# Recognition of an EexN family lipoprotein by a nanobody

Target, an EexN family lipoprotein from Candidatus Enterovibrio escacola: MFQYLRLLLLAIVLVGCGEATYDVDYYASHDTERLEKLDWCKKSMDRKLLTNCLNALDADTDIKIKKMFGDGFPRT

Starting nanobody: EVQLVESGGGLVQAGGSLRLSCVASGILDENDLLAWYRQPPGNERDWVATIAVAVTLYADSVKGRFTVSRDNAKNTLYLQMNSLEPEDTATYYCWDHDRKIWGQGTLVTVSS

In silico complex, binder last:
């Protein structure tokens, strides 16, 4: 009985951890998903170190820097 | 509405140091891209430094002398200015790129 409960709990954890890993280019081309992921990631320190969170952040940072400098350097 | 307020400006001798602060009246998103600009007397506002979570960028004229940093717990952006020169004399402004808001400015005067 206890052994089956332990296996069931492990299966639940594996399903929760089975999310696909997305790279920086994916998040750069999917604005809504990137922004929603970032809101989720910043809610705890443990989340911020997850691969999808790091990749979403890198994409978001690259987009912002490109807009800041690619749209003309803000000199005024 | 969030407001940005700079402080720490003043009169300093050439070769001296100042630390500027920019305090937000509300909670800033930790992922916001923040920057310092400066406007020398009679001139346009020039970019000085940018900080995001994983990157800092500096104008060539300040590299090695200025350091930008942030403390998200205090909603505060900092600019440490070392080895100040008379040409660093300007009103310094903080900028939140994501919110498109400016601070009101703090004057730095560097005397020879």
């Amino acid at each position: 009985m206890f052994q089956y409960l332990r296996l069931l709990l492990l299966a639940i954890v594996l399903v929760g951890c089975g999310e696909a890993t997305y790279d920086v280019d994916y998040y750069a081309s999917h604005d809504t998903e990137r922004l929603e992921k970032l809101d989720w990631c910043k809610k705890s320190m443990d989340r911020k170190l997850l691969t999808n969170c790091l990749n979403a952040l890198d994409a978001d940072t690259d987009i912002k820097i490109k807009k800041m400098f690619g749209d003309g350097f803000p000199r005024t | 509405e969030v407001q940005l307020v700079e402080s720490g400006g003043g009169l300093v001798q050439a070769g001296g140091s100042l630390r500027l602060s920019c305090v937000a009246s509300g909670i800033l998103d930790e992922n916001d891209l923040l920057a310092w600009y400066r406007q020398p007397p009679g001139n346009e506002r020039d970019w000085v430094a940018t900080i995001a979570v994983a990157v800092t960028l500096y104008a060539d004229s300040v590299k090695g002398r200025f350091t930008v940093s942030r403390d998200n717990a205090k909603n505060t952006l900092y600019l440490q200015m070392n080895s100040l020169e008379p040409e660093d004399t300007a009103t310094y402004y903080c900028w939140d790129h994501d919110r498109k808001i400016w601070g009101q400015g703090t004057l730095v005067t560097v005397s020879s």

The site combined charged residues, including Lys42, Lys48 and Lys64, with a helical surface bearing Leu57, Thr61, Ile65, Met68 and Phe69, and a loop running from Phe73 to Thr76. The nanobody met it with framework residues and its three binding loops, CDR1, CDR2 and CDR3. Residues are numbered sequentially along each chain, without an antibody numbering scheme.

All structures and binding outcomes described here came from computer prediction, and none was measured. Each trial mutated the running best, initially the starting nanobody, and was compared with it.

## The CDR1 loop and the surface around Met68

In the first trial, the variant with glutamine in place of Asp29 showed reduced predicted binding. This CDR1 aspartate had formed a salt bridge with the target's Lys42, and the variant could not be placed reliably on the target. Glutamine can form hydrogen bonds but has no charge, so the lost attraction was a plausible cause.

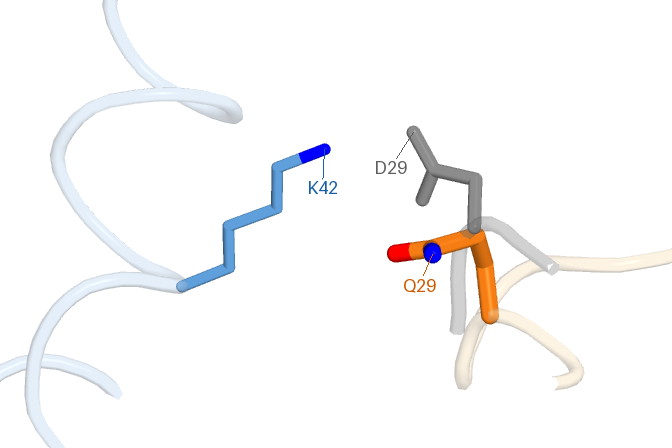
Glutamine in place of Asp29 beside the target's Lys42, with the old side chain gray, the new one orange and target residues blue. Only one of the repeated predictions is pictured each time, with dashes for its possible hydrogen bonds; the discussion ignores those that don't recur across predictions.

With arginine in place of Leu33, also in CDR1, predicted affinity fell sharply. The leucine had rested against the target's Lys64, Ile65 and Met68, whereas the variant had no dependable binding mode. A positive charge was probably ill suited to a largely nonpolar patch bordered by a lysine.

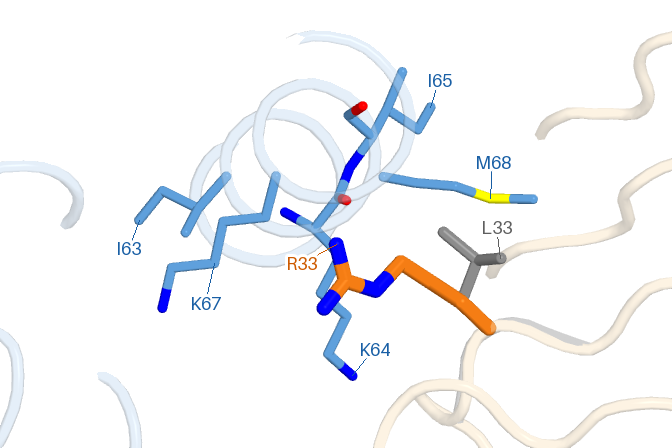
Arginine in place of Leu33, overlaid on the earlier pose, with the target's Ile63, Lys64, Ile65, Lys67 and Met68.

Relative to the running best, leucine in place of His97 strengthened the predicted association and was carried forward. Both versions of this CDR3 residue lay against the target's Lys64 and Met68, but the nanobody's Trp47 and Thr50 now also reached Met68. Leucine may have suited the methionine and the hydrocarbon stem of the lysine better than a polar ring did.

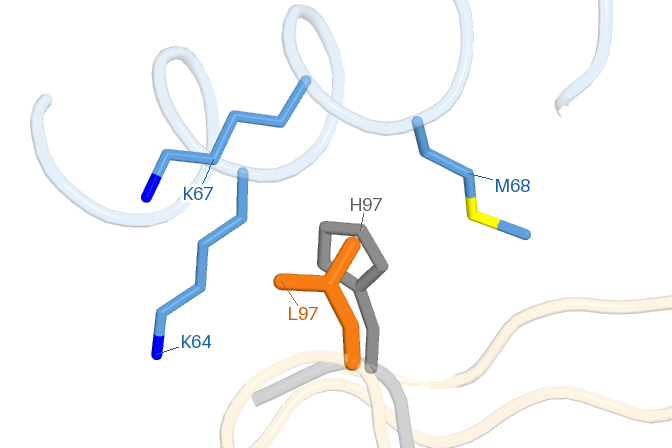
Leucine in place of His97, with the target's Lys64, Lys67 and Met68.

## Residues bordering Lys64 and Met68

The variant with glutamate in place of Asp32 and leucine in place of Trp95 showed greatly reduced predicted binding, and its orientation was uncertain. Asp32, in CDR1, had only grazed the target's Lys64, and Trp95, in CDR3, had made no consistent contact. Direct contacts therefore explained little. Either residue might have supported the nanobody's own structure, but their effects could not be separated.

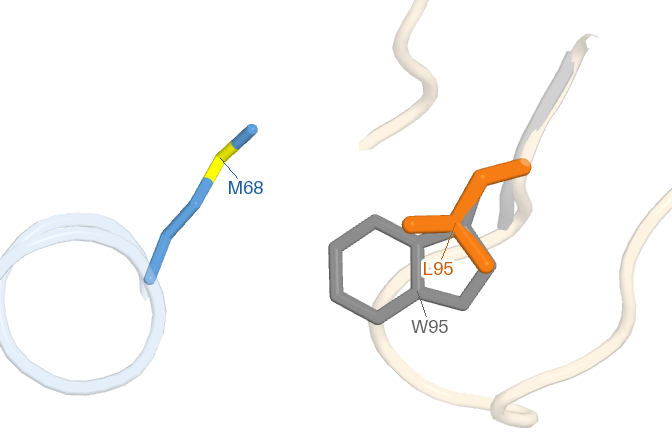
Leucine in place of Trp95, overlaid on the earlier pose, near the target's Met68.

As a result of placing leucine at Ala35, computed affinity dropped steeply. This CDR1 alanine had made only marginal contact with the target's Met68, and no reliable complex emerged after the mutation. Although leucine is chemically a good partner for methionine, there may have been no room for it.

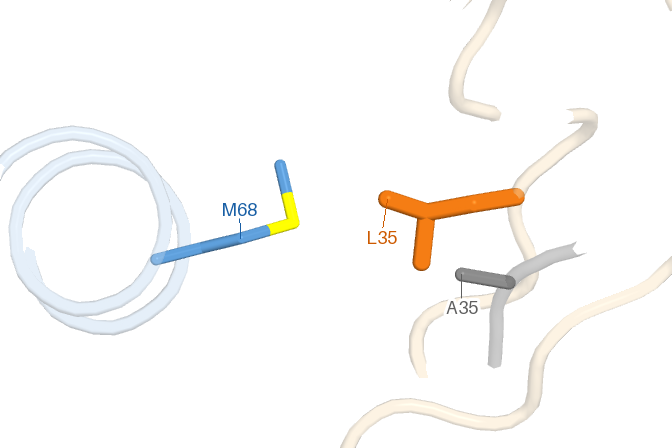
Leucine in place of Ala35, with the target's Met68.

Valine in place of Asn31 greatly weakened the modelled association and left the binding mode unresolved. In CDR1, Asn31 had formed a backbone hydrogen bond to the target's Lys64. Such a bond depends on the shape of the main chain, and valine, which branches close to the backbone, may have disfavored the required loop conformation.

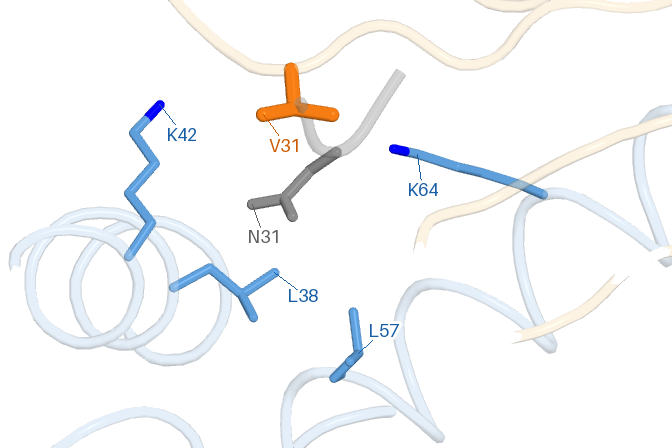
Valine in place of Asn31, overlaid on the earlier pose, with the target's Leu38, Lys42, Leu57 and Lys64.

The variant with phenylalanine in place of Ala35 showed much poorer predicted binding. The alanine's light touch on the target's Met68 again gave way to an uncertain complex. With aliphatic and aromatic replacements faring alike, excess bulk was the simplest interpretation. A sparse contact did not necessarily indicate a cavity to fill.

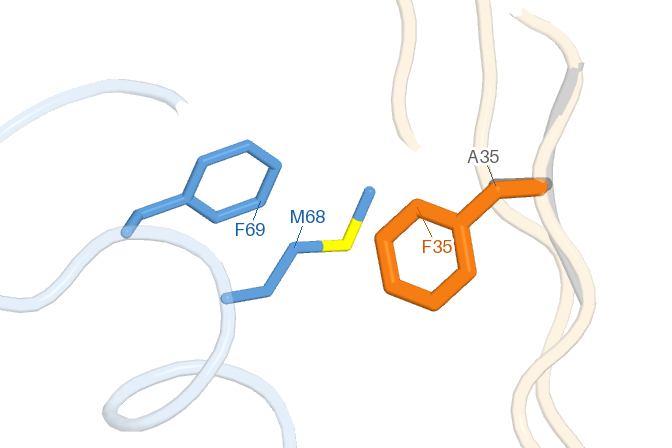
Phenylalanine in place of Ala35, overlaid on the earlier pose, with the target's Met68 and Phe69.

## CDR2 and the neighboring CDR1 loop

With serine in place of Ala52, predicted affinity increased, and the mutation joined Leu97 in the running best. Like the alanine, this CDR2 serine only skimmed the target's Thr61, but the nanobody's Ala54 and Val55 now settled against that threonine. The small hydroxyl group may have acted indirectly, by adjusting the loop that presented them.

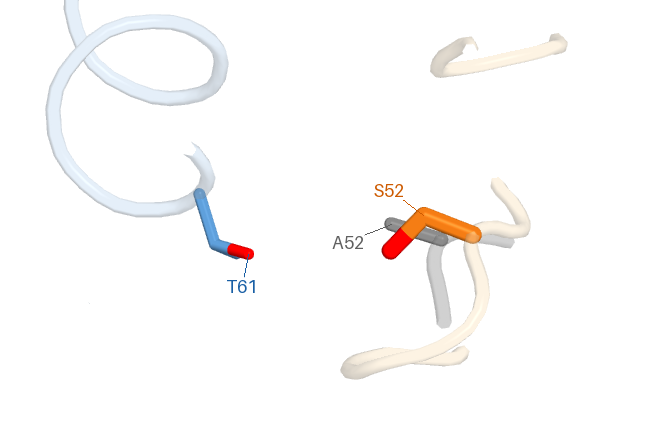
Serine in place of Ala52, with the target's Thr61.

Together, tyrosine in place of Asp32 and proline in place of Val55 severely weakened the predicted association. Asp32 had been at the fringe of the target's Lys64, while Val55 had lain against Thr61, and the variant found no convincing pose. Proline could have distorted CDR2, or the tyrosine ring could have crowded CDR1.

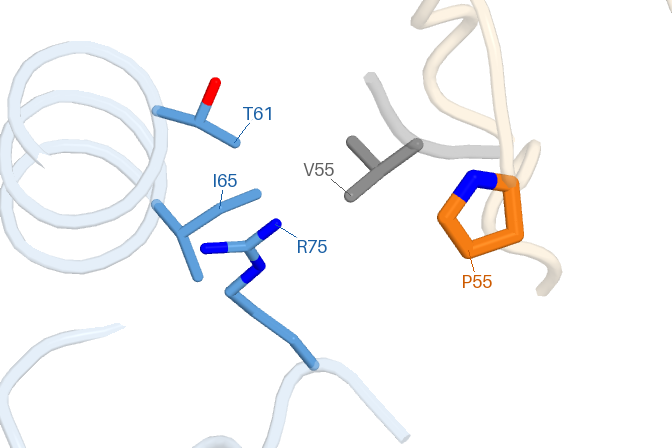
Proline in place of Val55, overlaid on the earlier pose, with the target's Thr61, Ile65 and Arg75.

The variant with glutamine in place of Asp32 and aspartate in place of the nanobody's Leu57 showed far lower predicted binding, with no trustworthy placement. This CDR2 leucine had contacted the target's Phe73, and a carboxylate is costly to bury against an aromatic face. However, Asp32, with its glancing contact to Lys64, had changed too and might have contributed.

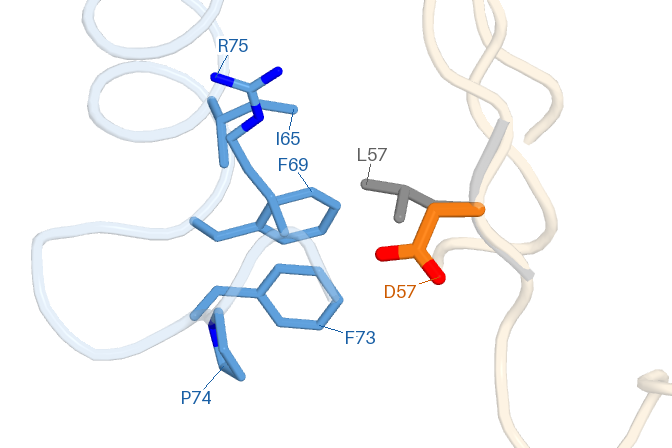
Aspartate in place of the nanobody's Leu57, overlaid on the earlier pose, with the target's Ile65, Phe69, Phe73, Pro74 and Arg75.

When arginine in place of Leu33 was tried again, now alongside Ser52 and Leu97, computed affinity decreased sharply. The leucine had still been seated on the target's Lys64, Ile65 and Met68, and the variant again lacked a well-defined pose. The same result in two backgrounds suggested that this patch was unsuited to a long, cationic side chain.

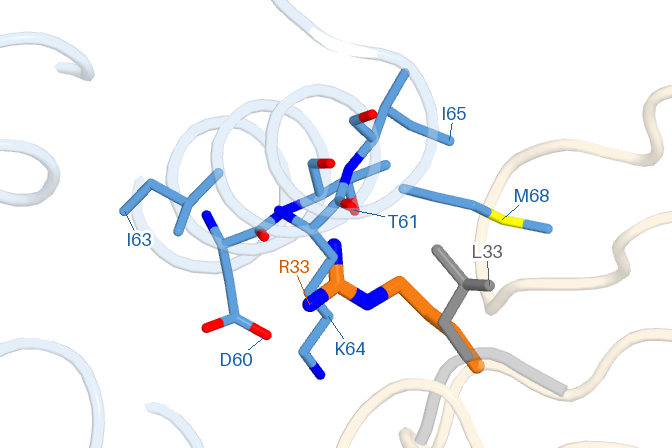
Arginine in place of Leu33, overlaid on the earlier pose, with the target's Asp60, Thr61, Ile63, Lys64, Ile65 and Met68.

## Charge pairing at Lys42 and Lys64

Relative to the running best, glutamates in place of both Asn31 and Leu97 weakened the predicted association. Glu31 kept the backbone hydrogen bond to the target's Lys64 and added a salt bridge to Lys42, although the nanobody's Glu30 ceased to rest on Lys42. Leu97 had by then been touching the target's Lys64, Lys67 and Met68, of which Glu97 retained only Met68. Lost packing may have outweighed the new ion pair, but neither mutation was tested alone.

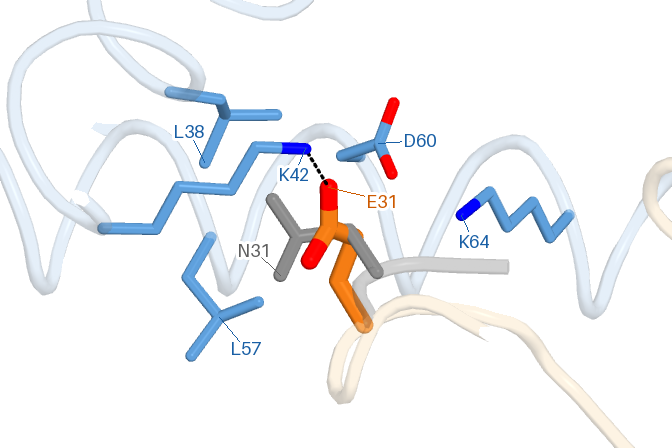
Glutamate in place of Asn31, with the target's Leu38, Lys42, Leu57, Asp60 and Lys64.

The variant with asparagine in place of Asp98 showed a large loss of predicted binding. This CDR3 aspartate had both pressed against the target's Lys64 and formed a salt bridge with it, whereas asparagine scarcely reached the lysine. Because the two side chains are nearly identical in size and shape, the comparison pointed strongly to the negative charge.

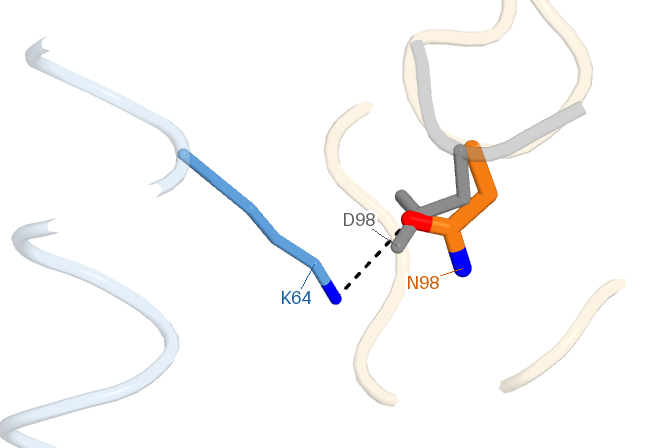
Asparagine in place of Asp98, with the target's Lys64.

## The helical face around Thr61

With tryptophan in place of Asp29 and isoleucine in place of Ala54, modelled affinity fell heavily and the complex became uncertain. Asp29 had paired with the target's Lys42 despite lying near the like-charged Asp39, and Ala54, in CDR2, had contacted the target's Leu57 and Thr61. Losing the salt bridge was a likely contributor, given the earlier glutamine result, so the effect of isoleucine remained unknown.

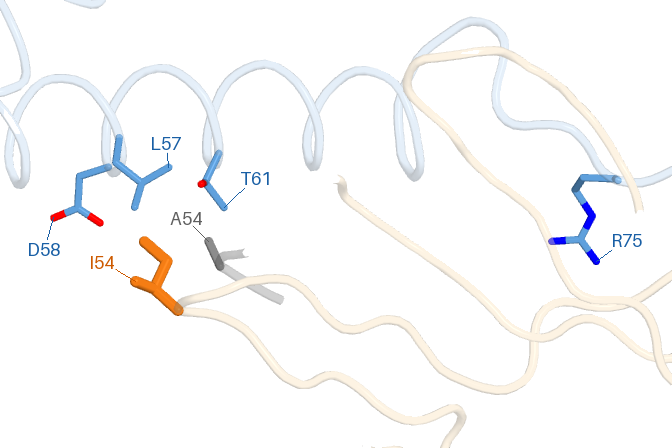
Isoleucine in place of Ala54, with the target's Leu57, Asp58, Thr61 and Arg75.

Phenylalanine in place of Leu33, combined with leucine in place of Ala54, strengthened the predicted association, and both entered the running best. Phe33 kept the target's Lys64 and Ile65 as partners and exchanged Met68 for Thr61. Leu54 still covered the target's Leu57 and Thr61 and extended to Asp58. The nanobody's Val55 also gained contact with Ile65, and its Leu57 with Arg75. The larger nonpolar side chains apparently covered the helix more fully, though the credit belonged to the pair.

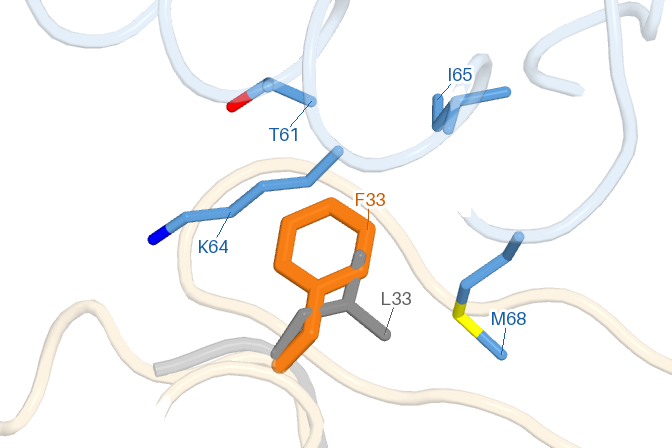
Phenylalanine in place of Leu33, with the target's Thr61, Lys64, Ile65 and Met68.

The variant with histidine in place of Val55 showed sharply reduced predicted binding. Valine had nestled among the target's Thr61, Ile65 and Arg75, whereas histidine only brushed Thr61 and Ile65. The nanobody's Leu57 also lost its contact with Arg75. A flat, polar ring probably fitted this space less well than valine's compact branches.

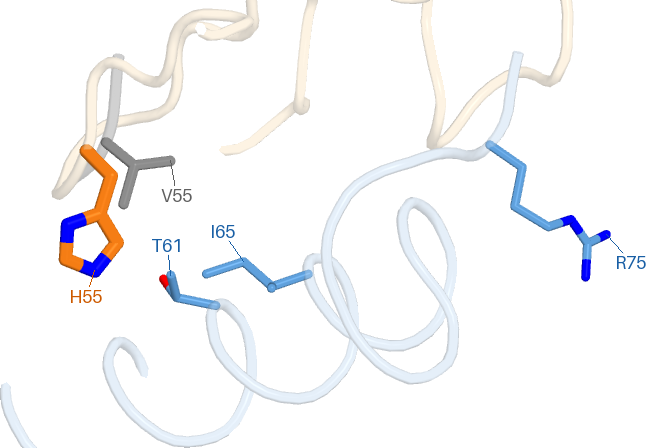
Histidine in place of Val55, with the target's Thr61, Ile65 and Arg75.

## The interface as a whole

The best design carried Phe33, Ser52, Leu54 and Leu97. It had a confidently modelled interface and was predicted to bind far better than the starting nanobody.

Its sequence was: EVQLVESGGGLVQAGGSLRLSCVASGILDENDFLAWYRQPPGNERDWVATISVLVTLYADSVKGRFTVSRDNAKNTLYLQMNSLEPEDTATYYCWDLDRKIWGQGTLVTVSS

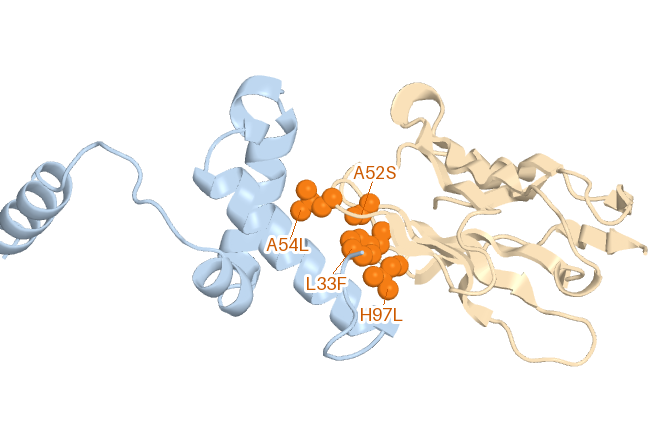
The whole final complex, with the target pale blue, the nanobody pale orange and side chains that differ from the start as orange spheres.

The predictions favored a nonpolar center flanked by acidic partners for the target's lysines. On the nanobody, the center called for hydrophobic side chains: Phe33 and Leu54, as a pair, around the target's Thr61, compact Val55 against Thr61 and Ile65, and Leu97 against Met68 and Lys64. Serine was preferred to alanine at position 52. The nanobody's Tyr37 and Trp47, never mutated, covered the target's Met68, Phe69 and Phe73, while its Leu57 reached Ile65, Phe73 and Arg75.

Among the polar contacts, the predictions favored keeping the nanobody's Asp98 paired with Lys64, Asp29 paired with Lys42, and Asn31 with its backbone hydrogen bond. Its Glu30 bridged to Lys48 but went untested.

The modelled outcomes argued against neutralizing Asp29 or Asp98, enlarging Ala35, or introducing valine at position 31, arginine at 33 or histidine at 55. Replacing Asp32 or Trp95, or introducing proline at 55 or acids at 31, 57 or 97, appeared only in unfavorable double mutants and warranted more tentative caution.